# Nanobody changes at the interface with a Herbaspirillum protein

The target is the regulator of ribonuclease activity B domain-containing protein from Herbaspirillum.

Target sequence: MKNIVITILMALSLTSALAEECETRNNNISLEKIQGMFGQIKNQAKWDMSAPLVWGYFFVDPSQSKLSELSNYLGTNGYNMVELFFNGKSFTLHVEKSEVHTPESLNQRNTDFSALAKQRCIRSYDGFDVGAPKKS

Starting nanobody, numbered sequentially along the chain: QVQLVETGGGLVQAGGSLRLSCAASGNTFSNYAMGWFRQAPGKQRELVAAISLIGRTDYADSVKGRFTISRDNTKGSVYLQMNSLKPEDTAVYYCAASFSFHPRGRVDYWGRGTQVTVSS

All structures and binding effects described here are computed predictions rather than measurements.

## CDR2 and the aromatic residues of CDR3

What does H102N in the binder's CDR3 do?

Prediction: The change is predicted to be neutral, and the starting design stays. H102 rests against target F58 and D126, whereas asparagine reaches only F58. Packing on D126 from this position therefore seems dispensable.

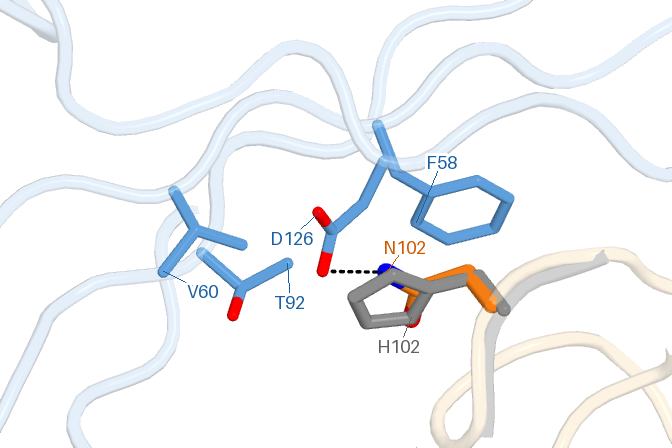
H102N is shown with the old side chain in gray, the new one in orange, and target F58, V60, T92 and D126 in blue. Dashes in these pictures mark polar contacts in a single prediction; the description keeps to bonds found in a majority of the models.

How does D58Q in the binder's CDR2 fare?

Prediction: This candidate greatly underperforms the starting design in silico and is dropped. Binder D58 hydrogen-bonds to N87 in a target loop. Glutamine is longer and uncharged, which might spoil that fit, but the candidate cannot be placed reliably on the target, so its contacts are unknown.

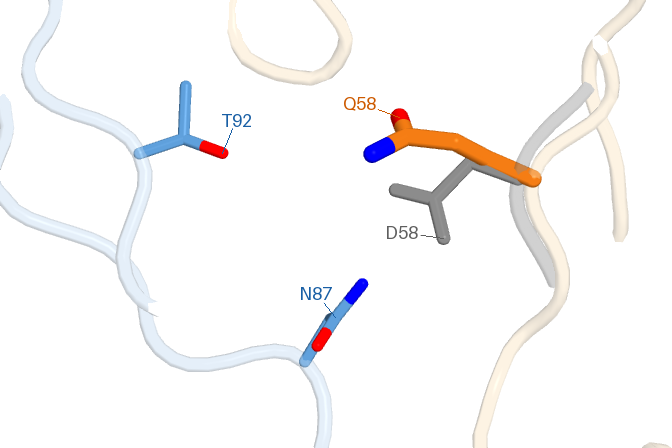
D58Q is laid onto the earlier design's pose, beside target N87 and T92.

What follows when F99Y adds a hydroxyl to a CDR3 ring?

Prediction: The modelled interaction gets stronger, and F99Y is carried forward. Both rings lie against target Q40, I41, A45 and W47, and both residues share a backbone hydrogen bond with target V130. Tyrosine may suit this partly polar patch, but no new contact explains the gain, and binder R106 even loses its packing on target D129.

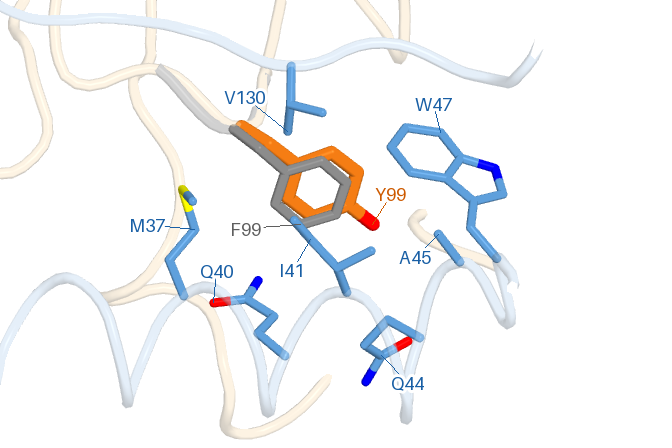
F99Y appears among target Q40, I41, A45, W47 and V130.

How does F101L, trading a CDR3 ring for a branched side chain, compare with the best design so far?

Prediction: It is predicted to bind far worse and is set aside. F101 nestles against target I29, K33, M37 and F128, and its backbone pairs with that of F128. The leucine candidate has no trustworthy bound structure, though the result suggests that being hydrophobic is not enough here.

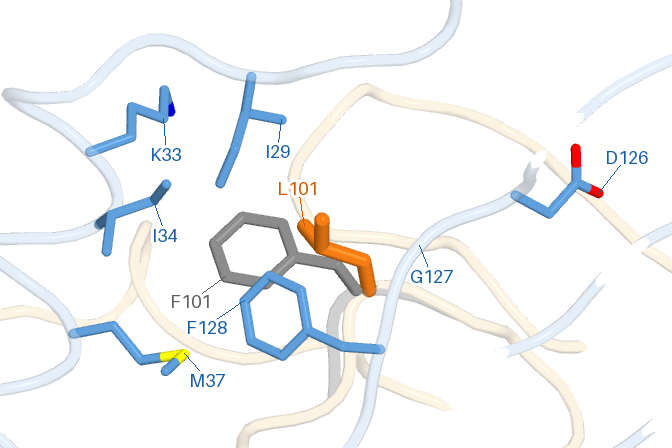
F101L is shown with target I29, K33, M37 and F128.

## CDR1 and CDR3 against the target's helices and strands

What happens when G105L gives a CDR3 glycine a side chain?

Prediction: The change is predicted to diminish binding, so glycine stays. G105 only grazes target F58 and D129, and leucine finds no lasting contact. Binder R56 loses its packing on target D126, while binder K64 and R106 lose hydrogen bonds to target N87 and D129, respectively. The added bulk may unsettle the way the loop lies.

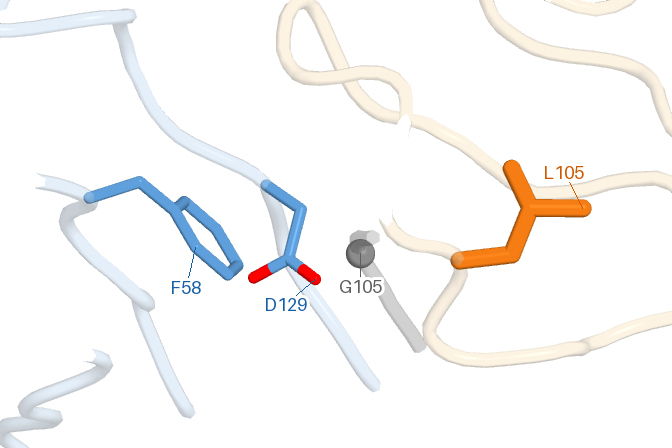
G105L is drawn beside target F58 and D129.

What is the effect of N31I in CDR1?

Prediction: The candidate underperforms the best design so far in silico and is not kept. In that design, N31 both touches target Q40 and hydrogen-bonds to it. Isoleucine keeps the packing but has no polar side-chain group, a loss apparently not repaid by a new hydrogen bond from binder Y32 to target Q44.

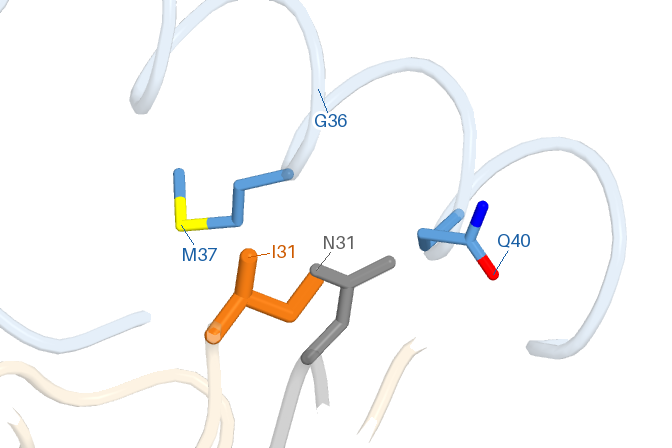
N31I appears with target G36, M37 and Q40.

What if F101G removes the binder's side chain at position 101?

Prediction: The modelled interaction gets much weaker, and the change is discarded. The backbone hydrogen bond with target F128 survives, but packing against target I29, K33, M37 and F128 disappears and the nanobody shifts. Binder D61 now meets target K89, while binder R56, K64 and R106 each lose an interaction. A side chain here probably helps hold the loop in place.

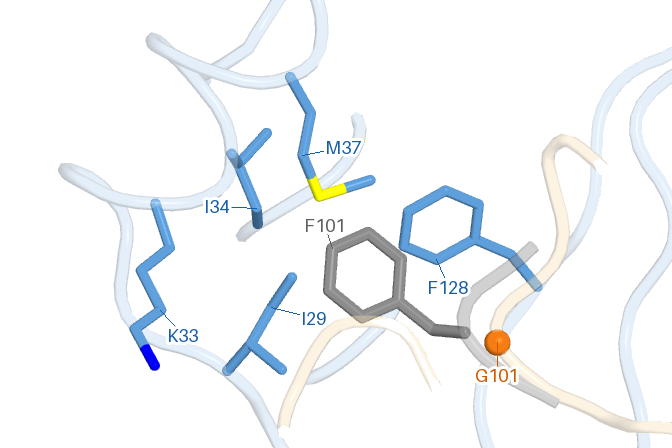
F101G is shown near target I29, K33, M37 and F128.

How does the binder respond to Y32N in CDR1?

Prediction: Predicted binding is essentially unchanged, and Y32 is retained. Tyrosine leans on target Q40 and hydrogen-bonds to it, whereas the shorter asparagine hardly reaches it. These contacts seem to contribute little, perhaps because binder N31 and Y99 also engage Q40.

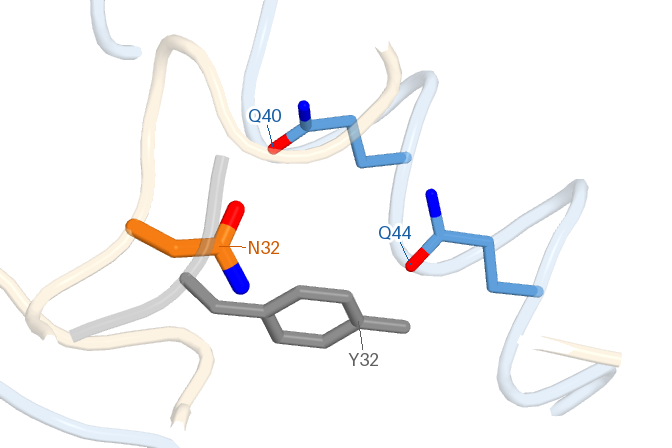
Y32N is drawn with target Q40 and Q44.

What comes of enlarging a CDR3 ring with H102W?

Prediction: The change is predicted to be strongly deleterious, so histidine stays. In the best design so far, H102 contacts target F58 and D126 and hydrogen-bonds to the latter. Tryptophan yields no dependable pose. Since the smaller asparagine is tolerated, limited room is a plausible explanation.

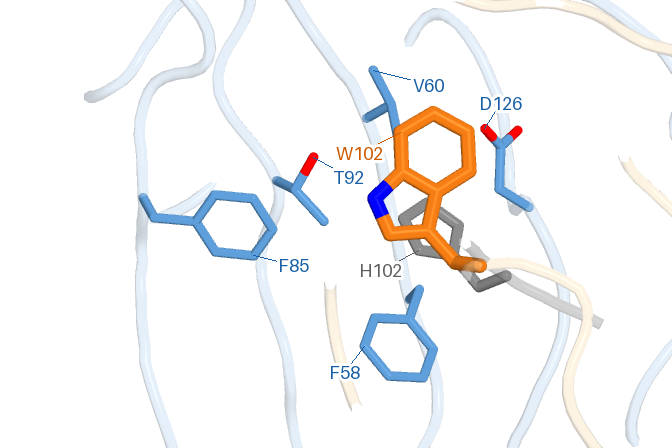
H102W appears among target F58, V60, F85, T92 and D126.

How does G105E, which adds a negative charge to CDR3, fare?

Prediction: This candidate is predicted to bind far worse and is dropped. Glycine lightly brushes target F58 and D129, and the glutamate candidate's placement is too uncertain to read. Repulsion from D129 is possible, but the decline with uncharged leucine suggests that glycine's small size or backbone freedom also matters.

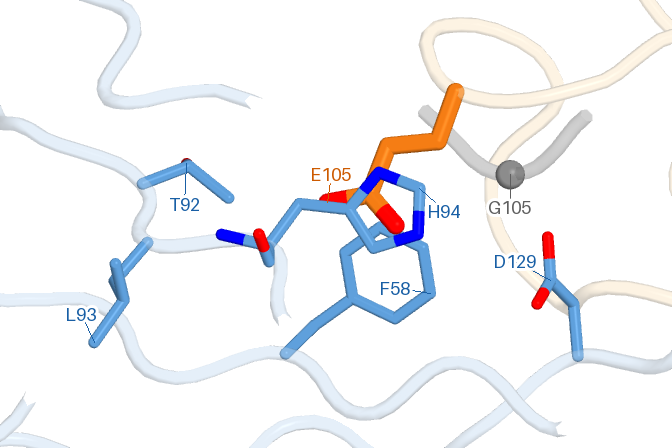
G105E is laid onto the earlier design's pose, near target F58, T92, H94 and D129.

What does F101T, a small polar residue in place of the CDR3 ring, do?

Prediction: It outperforms the best design so far in silico, and F101T joins F99Y. Threonine gives up target K33 and M37 but keeps the packing on I29 and F128 and the backbone pairing with F128. Its hydroxyl adds hydrogen bonds to the target backbone at D126 and F128. Elsewhere, binder Y32 gains a hydrogen bond to target Q44, and binder R106 stops packing on target V130 and G131. Polar anchoring seems to replace the ring's broad contact, something neither leucine nor glycine can offer.

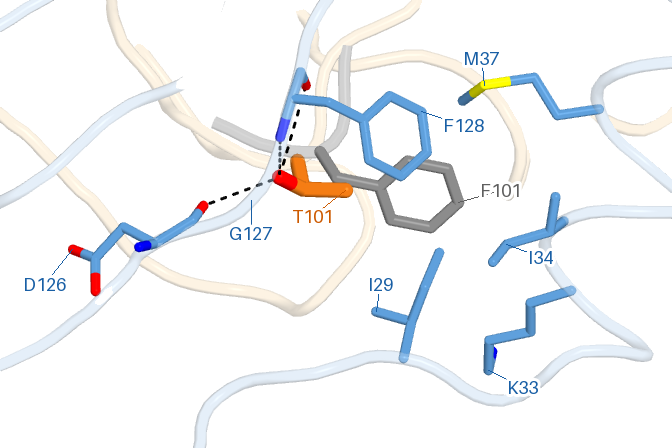
F101T is shown with target I29, K33, M37, D126 and F128.

## The flanks of CDR3 and the interface rim

What happens with S98R, next to binder Y99?

Prediction: The change is predicted to diminish binding sharply and is not kept. Neither serine nor arginine makes a persistent target contact, so direct contacts do not explain the result. The backbone of binder R106 does lose its hydrogen bond to target D129, hinting that the long, charged side chain disturbs CDR3's shape.

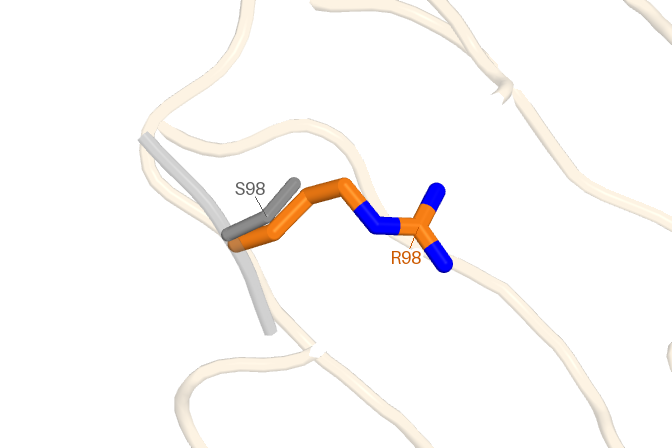
S98R is shown with no target residue close enough to be drawn.

What is the effect of R104G in CDR3?

Prediction: The modelled interaction becomes far weaker, so arginine stays. R104 lies against target F85, and glycine offers nothing in its place. Binder R106 also loses its salt bridge to target E96 and its backbone hydrogen bond to target D129, although binder H102 gains a hydrogen bond to target D126. Arginine may both cover the aromatic ring and steady the loop.

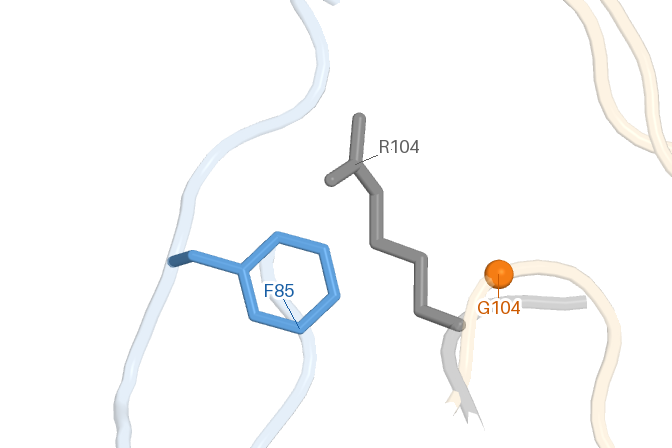
R104G is drawn beside target F85.

How does D108H, at the base of CDR3, compare with the best design so far?

Prediction: It is predicted to boost binding and is carried forward with F99Y/F101T. Both side chains touch target W47, but a largely neutral ring is plausibly a better neighbour for tryptophan than a carboxylate. A hydrogen bond also appears between binder N31 and target K33, so the benefit may not be entirely local.

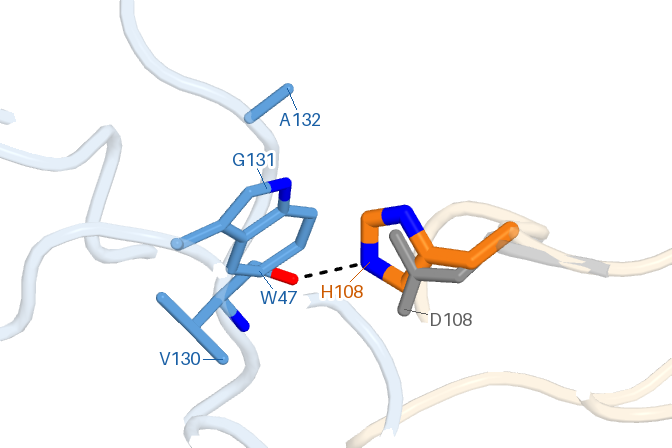
D108H appears with target W47, V130, G131 and A132.

What follows from S100G, between binder Y99 and T101?

Prediction: The candidate underperforms by a wide margin in silico and is set aside. Serine sits against target D129, while glycine only skims target M37, F128 and D129. Binder Y99 gains a hydrogen bond to the backbone of target A45 but stops packing on target V130. Binder T101 loses its bond to target D126, and binder V2 leaves target Q44. Extra flexibility may loosen the anchors on either side.

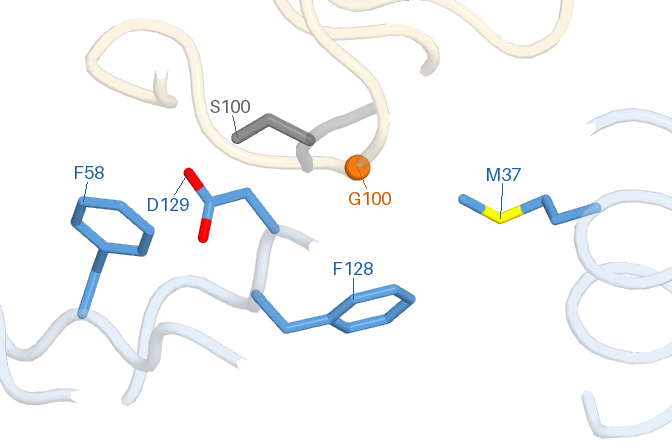
S100G is shown near target M37, F58, F128 and D129.

What does D58Q do in a binder that now carries F99Y/F101T/D108H?

Prediction: It is again predicted to be deleterious, though less severely, and D58 stays. Here both aspartate and glutamine make only glancing contact with target F85 and N87, which leaves the decline without a clear local cause. Farther away, binder R104 gains a salt bridge with target E83, and binder R106 loses its packing on target D129.

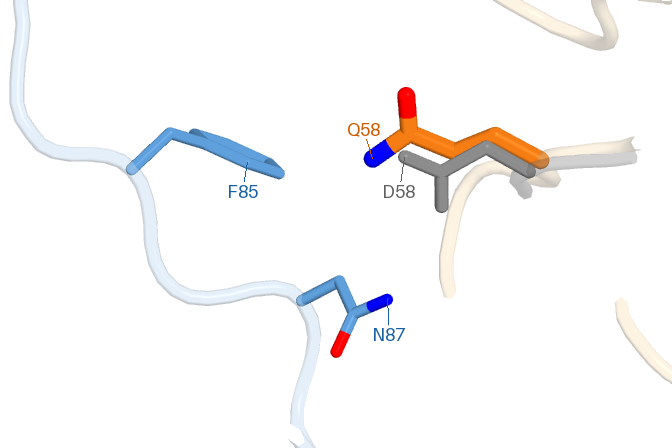
D58Q is drawn with target F85 and N87.

## The whole interface

The best design overall carries F99Y/F101T/D108H. It is predicted to bind far better than the starting nanobody, and its interface is modelled with confidence.

Final sequence: QVQLVETGGGLVQAGGSLRLSCAASGNTFSNYAMGWFRQAPGKQRELVAAISLIGRTDYADSVKGRFTISRDNTKGSVYLQMNSLKPEDTAVYYCAASYSTHPRGRVHYWGRGTQVTVSS

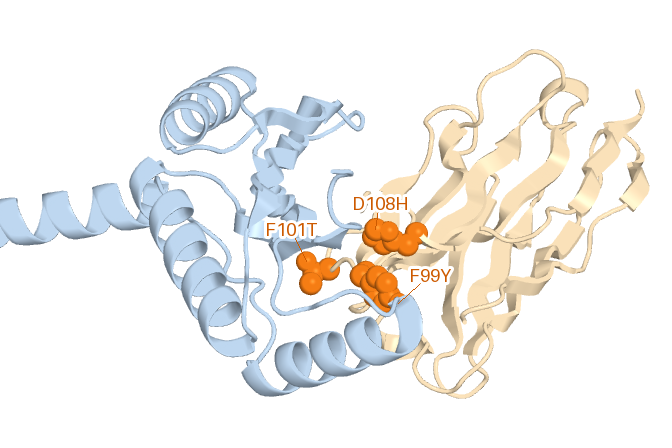
The final complex is shown with the target in pale blue, the binder in pale orange and the F99Y/F101T/D108H side chains as orange spheres.

The predictions favor a CDR3 whose backbone pairs with the target strand at F128 and V130. Binder position 99 suits an aromatic ring, tyrosine over phenylalanine, against target Q40, I41, A45 and W47. At binder position 101, threonine's hydrogen bonds to the target backbone appear to be worth more than a large hydrophobic contact. Between them, serine is favored over glycine.

Around this core, the modelled binder does best with histidine or asparagine at 102 against target F58, arginine at 104 on target F85, glycine at 105 and histidine at 108 beside target W47. Hydrogen-bonding asparagine is preferred at binder position 31 and aspartate at 58, while the ring at 32 seems optional. Binder R56 forms a salt bridge with target D126, and binder R106 with target E96 and D129, though neither arginine is varied.

The predictions argue against leucine or glycine at binder position 101, glycine at 100 or 104, isoleucine at 31 and glutamine at 58. They also disfavor the larger side chains tried at 98, 102 and 105, suggesting that CDR3's shape needs preserving even where it scarcely meets the target.